# Designing a minibinder against a bacterial four helix bundle protein

The target was a four helix bundle protein from bacteria.

Target sequence: MSERINSYRDLKVYKKSFDFQQEIYIITKEFPLEERYSLTDQIRRSSRSIGSNIAEAWQKRLYIAHFISKLTDSDGELAETQHWIDTAYACKYISDEKKSKLFIDSEEIGRMLGGMINKPEKFCKENN

Starting binder sequence: SSDEEELARDERRLQAALRALELARRFYRKARARSGSSNSPRVQEMARQFADAKEYAMSILSKVLRRRAGRGHMTPKMLEYIAEILAILS

Predicted complex (target, then binder):
Amino acid sequence: MSERINSYRDLKVYKKSFDFQQEIYIITKEFPLEERYSLTDQIRRSSRSIGSNIAEAWQKRLYIAHFISKLTDSDGELAETQHWIDTAYACKYISDEKKSKLFIDSEEIGRMLGGMINKPEKFCKENN
Amino acid sequence: SSDEEELARDERRLQAALRALELARRFYRKARARSGSSNSPRVQEMARQFADAKEYAMSILSKVLRRRAGRGHMTPKMLEYIAEILAILS
């Protein structure tokens, strides 16, 4: 018996993206307060946008171009988040180990997004 | 390098545009085959989605070509995707 996808919440890529954004939230609590309205705000915004764009893509999957466009937007937010992770590392806010873990997680999300984009017929319904 | 990352990203954008075009074309062709009439609501909806996919692909193609004009080479995969996109747009 296969698992049914009734909501964007059931998508593995959404679950991974949500865990990733929550890890970013926890890590950024330790960033200097001077970053609160700069790096911290930016990385939280971009990491949270990954999942929100996935949710929107799911809701718009009847429209092929919209589905693909929103997944591509999510991929863009993932790349922006990777940039902010590099920035946090360069500022010495996170360790080598933490940076490596975050990149491994982000790359897994990227591969999942790529898979969805590469086979949109699994999600875009012909009827309805 | 940052050039290599940007190149890989542009390649993925072209692939995404191509996949949207291919699926929209497939749905349009199936709707035409099942309907027997170009005027059916289903055929008209799939034609609209195919047109939307074409606009999306043209936008992506334009942006990628503009970015790469000043930066040198395209990968063989990028050239393949561009050729396939252009074939569908024609």

All structures and changes in binding described here were predicted by computation, and none was confirmed by measurement.

## 1. R19Q and L23M

Both substitutions lay in the binder's first helix. R19 had hydrogen bonded to the target's N118, including its backbone, and rested against P120, while L23 sat against the target's I64, P120 and E121. The predicted result was a large regression from the parent sequence, at this point the starting design.

Q19 kept the backbone bond and the P120 contact. M23 kept leucine's partners and also reached the target's C124, while the binder's F27 lost C124 and K125. Binder Q15 lost its bond to N118, though binder R9 gained a contact with A79. The longer methionine may have crowded F27, but this variant could not separate the two substitutions.

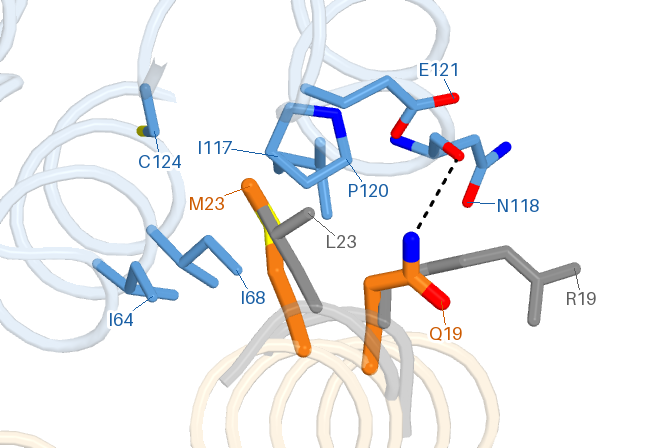
R19Q and L23M near target I64, N118, P120, E121 and C124, with old side chains in gray, new ones in orange and target residues in blue. Throughout, dashed lines are the polar contacts of just the one model drawn; a bond that most other predictions lack is treated as absent in the text.

## 2. K30R

Farther along the first helix, K30 lay against the target's E126 and formed a salt bridge with it. For binding, K30R was predicted to leave the binder on par with the parent sequence, so lysine stayed.

Arginine kept the salt bridge without the close packing. Either positive side chain seemed able to serve this glutamate.

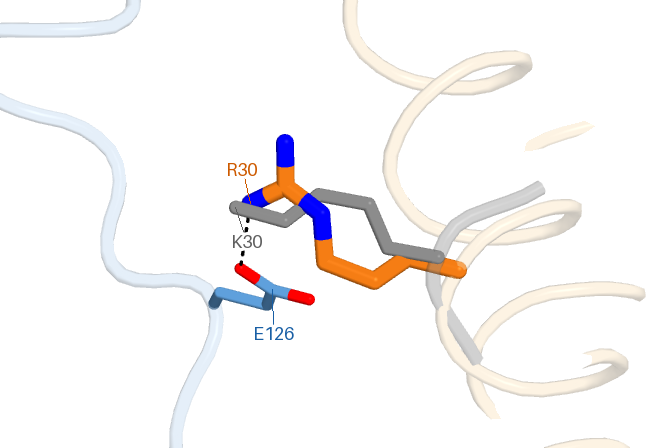
K30R beside target E126.

## 3. R26Y and R42N

R26, in the first helix, only grazed the target's E121, while R42, in the second, hydrogen bonded to the backbone of target E126. With both substitutions, affinity was expected to fall, and the pair was dropped.

Y26 found no lasting partner, and N42 merely brushed the target's N127 and N128. Asparagine may have been too short to reach E126, though removing positive charge near E121 could also have mattered.

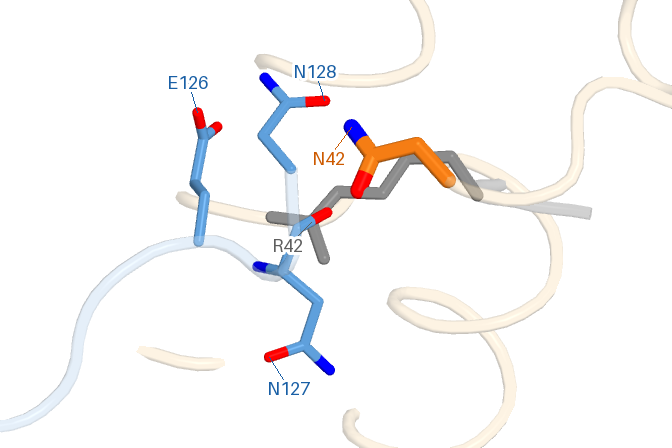
R42N near target E126, N127 and N128.

## 4. R19Q

This time R19, the binder's link to target N118 and P120, was replaced on its own. Against the parent sequence, the variant tied on predicted affinity and was not kept.

Q19 still touched N118 but made no hydrogen bonds to it, so those bonds appeared dispensable. That suggests the first variant's large loss came from L23M, alone or in combination with R19Q.

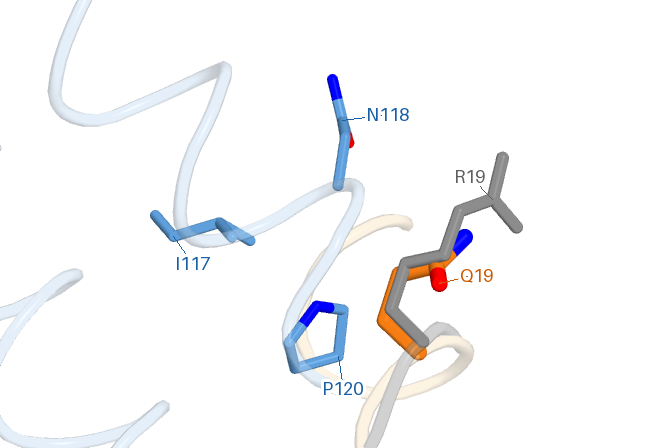
R19Q near target I117, N118 and P120.

## 5. M74F

M74 sat in a binder loop, with no persistent contact with the target. The prediction for M74F was essentially no change from the parent sequence, which was retained.

Phenylalanine made no lasting contact either. An aromatic ring presumably offers little when there is no target surface within reach to cover.

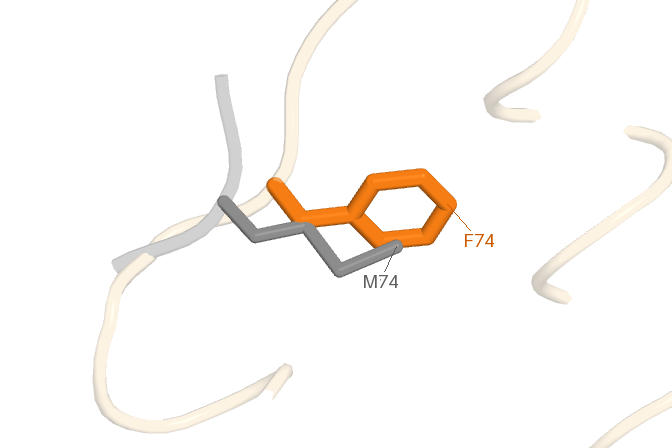
M74F, with no target residue close enough to draw.

## 6. L23H and F27L

L23 and F27 lay one turn apart on the first helix and both touched the target's I64. L23 also met target P120 and E121, and F27 met C124, K125 and E126. In modelled binding, the pair of substitutions made the binder far inferior to the parent sequence, and it was discarded.

The variant could not be placed on the target with confidence, so its contacts were unknown. Histidine is more polar than leucine, and leucine is smaller than phenylalanine. Either change, or both, could have undermined the hydrophobic cover over I64.

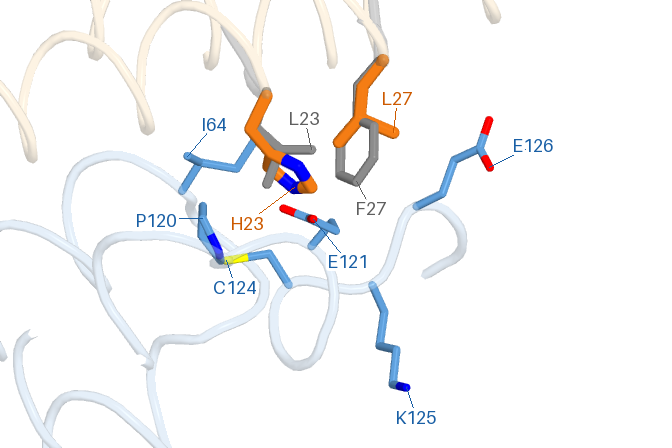
L23H and F27L laid onto the parent's pose, near target I64, P120, E121, C124, K125 and E126.

## 7. E5R and R12L

Near the start of the first helix, E5 had no regular target partner, and R12 formed a salt bridge with the target's D75. With these substitutions, affinity was predicted to rise, and the variant became the new parent sequence.

R5 formed a salt bridge with the target's D86, and L12 nestled against target D75 and I117. The binder's A20 lost its contact with I68. Reversing the charge near an aspartate plausibly helped, as did setting a hydrophobic side chain against an isoleucine. Neither was tested alone, so the credit belongs to the pair.

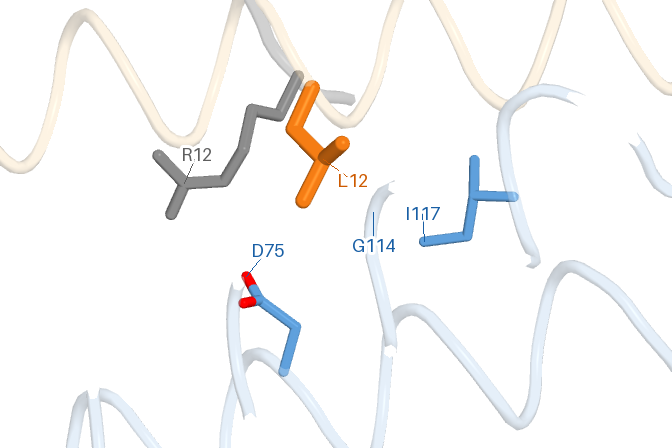
R12L near target D75, G114 and I117.

## 8. F27K and R34M

In the first helix, F27 covered the target's I64 and the stretch from C124 to E126, while R34 formed a salt bridge with E126. Against the parent sequence, this variant lost heavily on predicted affinity and was set aside.

No reliable bound arrangement emerged. Lysine would put a charge where a ring had covered hydrophobic surface, and methionine cannot form a salt bridge. Both variants that replaced F27 fared very poorly, which suggests the ring matters, although each carried a second substitution.

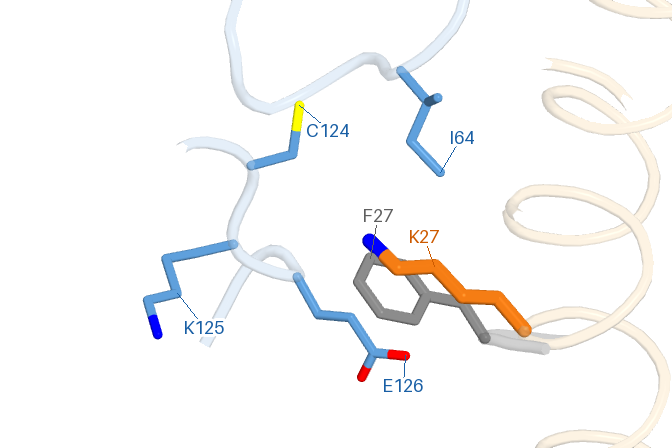
F27K near target I64, C124, K125 and E126.

## 9. Y56F

Y56, in the second helix, leaned against the target's I68 and S69. The prediction for Y56F was an improvement on the parent sequence, and it was carried forward alongside E5R and R12L.

F56 kept the same partners. Elsewhere, the binder's R13 gained a salt bridge with target D75 and settled against T72, hydrogen bonding to its backbone. Tyrosine's hydroxyl had made no hydrogen bond to the target, so removing it may have avoided burying an unpaired polar group and let the helices seat more comfortably.

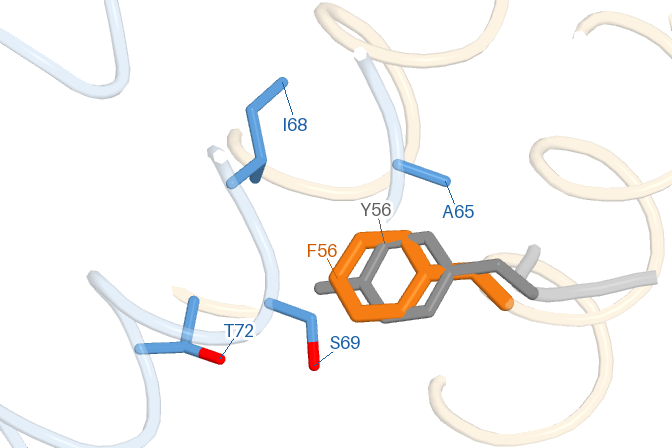
Y56F near target A65, I68, S69 and T72.

## 10. R19S and L23Y

These substitutions returned to R19, which bonded to the target's N118 and touched P120, and to L23, which lay against target I64, P120 and E121. Together they were predicted to make the binder inferior to the parent sequence, and they were not adopted.

S19 hydrogen bonded to the backbone of target I117, and Y23 kept leucine's partners while adding a hydrogen bond to E121. However, binder F27 lost K125, K30 lost its salt bridge with E126, and Q49 lost its bond to the I64 backbone. The bulky tyrosine may have displaced these other contacts, although serine's share of the loss is unknown.

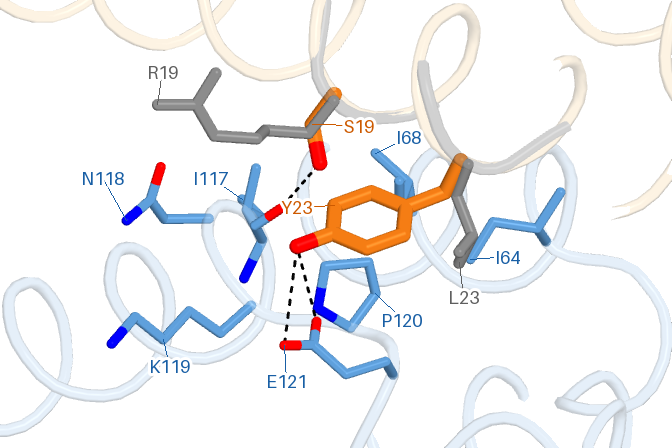
R19S and L23Y near target I64, I117, N118, P120 and E121.

## 11. A24I

A24, next to L23 in the first helix, made only glancing contact with the target's I64. With isoleucine there, affinity was expected to fall, so alanine remained.

I24 did press against I64, and the contacts alone do not explain the loss. Possibly the space was too tight for a branched side chain, or the helix missed alanine, which favors helical structure more strongly.

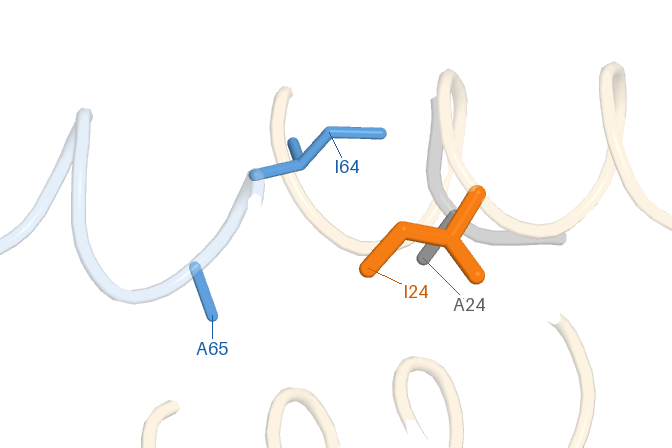
A24I beside target I64 and A65.

## 12. E22Q and R71K

Neither E22, in the first helix, nor R71, in a binder loop, had a consistent target partner. The variant tied with the parent sequence on predicted affinity and was not kept.

Both new side chains also stayed clear of the target, as might be expected of mild changes outside the interface. The binder's R42 regained its bond to the backbone of target E126, with no evident benefit.

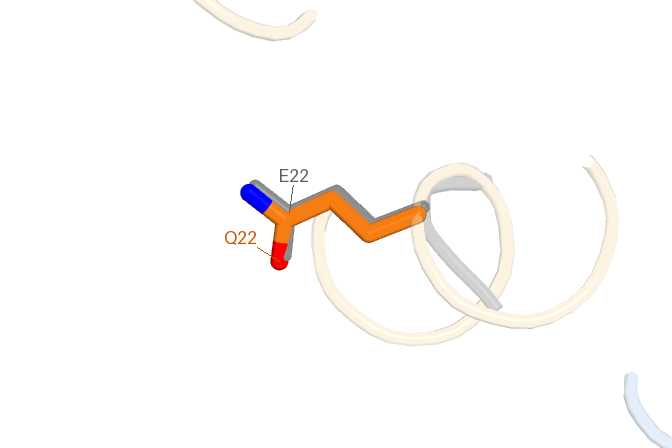
E22Q, with no target residue close enough to draw.

## 13. Q49R

Q49, in the second helix, hydrogen bonded to the backbone of the target's L62 and I64 and lay against Y63. The prediction for Q49R was a large regression, and the parent sequence stood.

R49 touched L62 and Y63 but bonded to the backbone of target E126 instead. Binder R42 gained a salt bridge with E126 and F56 reached A65, while R13 lost its hold on T72 and D75. Glutamine's amide can both donate and accept hydrogen bonds, whereas arginine's longer side chain only donates. Losing that match to the backbone probably disturbed how the binder sat.

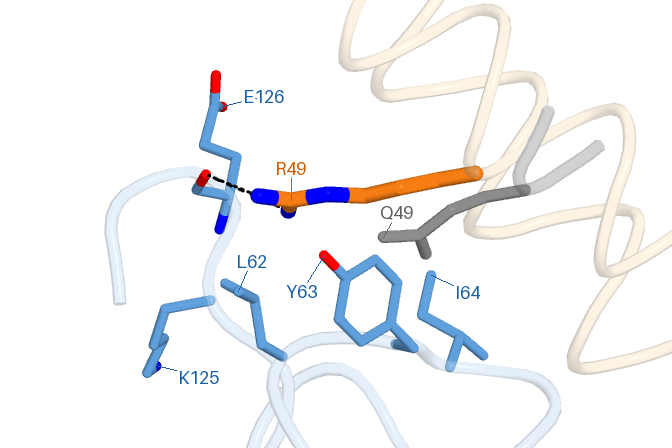
Q49R near target L62, Y63, I64, K125 and E126.

## 14. Q15R

Q15, in the first helix, rested against the target's N118 and hydrogen bonded to it. In modelled binding, Q15R left the binder on par with the parent sequence, so glutamine stayed.

R15 only skimmed target G114 and N118. As with R19Q alone, giving up hydrogen bonding to N118 from one position seemed to cost little.

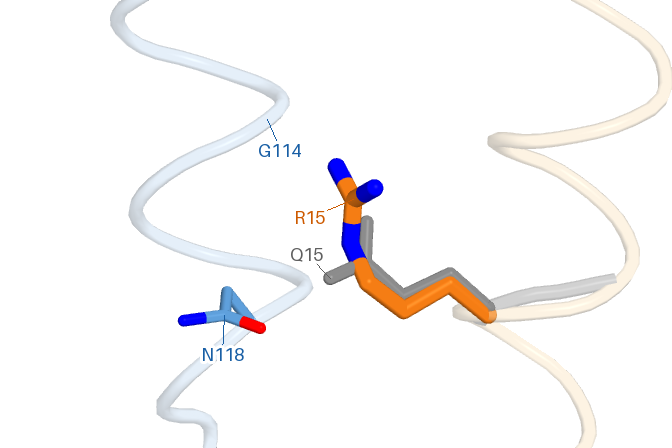
Q15R near target G114 and N118.

## 15. R9K

In the parent sequence, R9 of the first helix formed a salt bridge with the target's D75, touched A79 and hydrogen bonded to Q82. With lysine in its place, affinity was predicted to fall sharply, and the substitution was rejected.

The binder shifted on the target, and K9 paired with target E77 and E80. Binder R5 left D86 for W84, L12 lost D75 and I117, and A16 and A20 met T72 and A65, respectively. Arginine's broad guanidinium group can engage several partners at once, which may have held the helix in register in a way that lysine's charge could not.

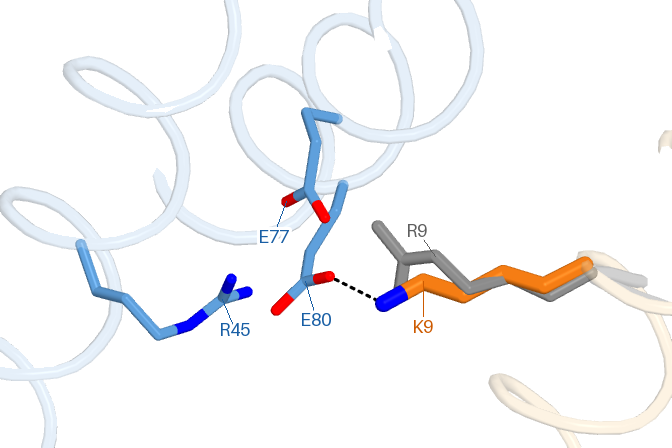
R9K near target R45, E77 and E80, with the parent binder laid onto the variant's pose.

## 16. R32L and I82T

The binder's R32, in the first helix, and I82, in the third, made no sustained contact with the target. The variant tied with the parent sequence on predicted affinity and was not carried forward.

Neither L32 nor T82 engaged the target, which probably explains the tie. Binder R42 again picked up its bond to the backbone of target E126 without an apparent gain.

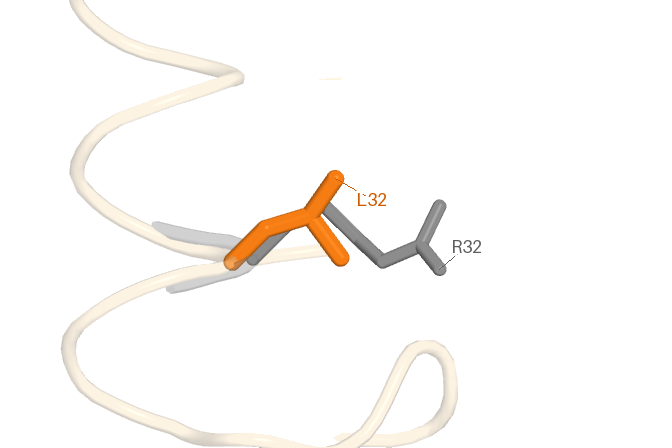
R32L, with no target residue close enough to draw.

## What the predictions favor

The best design was the ninth variant, carrying E5R, R12L and Y56F. It was predicted to bind far better than the starting design, and its interface was modelled with confidence.

Final binder sequence: SSDERELARDELRLQAALRALELARRFYRKARARSGSSNSPRVQEMARQFADAKEFAMSILSKVLRRRAGRGHMTPKMLEYIAEILAILS

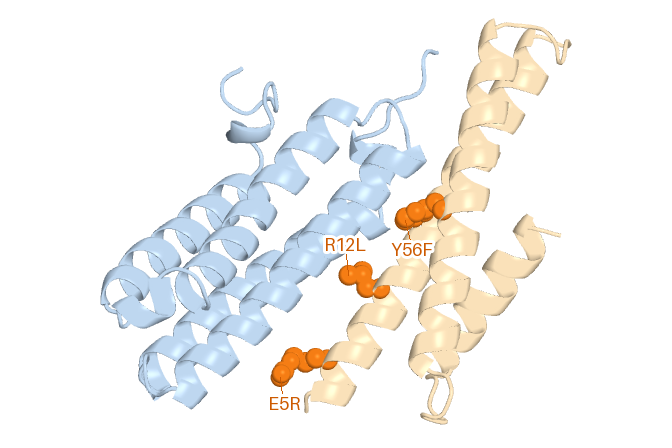
The final complex, with the target in pale blue, the binder in pale orange and the side chains that differ from the start as orange spheres.

The predictions favor a long first helix with positive charge at both ends of its contact surface. Near its start, binder R5, R9 and R13 meet the target's acidic D86 and D75, with L12 against I117. Position 9 appears to need arginine in particular, while R5 and L12 were supported only as a pair. At the far end, either lysine or arginine at position 30 suits target E126.

Between these ends, the predictions favor hydrophobic side chains of the right size: L23 and F27 over target I64 and its surroundings, with a small alanine at 24. Every variant that changed 23 or 27 did worse, though always with another substitution present. On the second helix, the preferred residues are glutamine at 49, for the backbone of target L62 and I64, and phenylalanine at 56, against I68 and S69.

Binder positions 15 and 19 each tolerated a polar replacement, and substitutions away from the interface made little predicted difference. The changes to avoid are extra bulk or polarity around target I64, arginine at binder position 49, and lysine at position 9.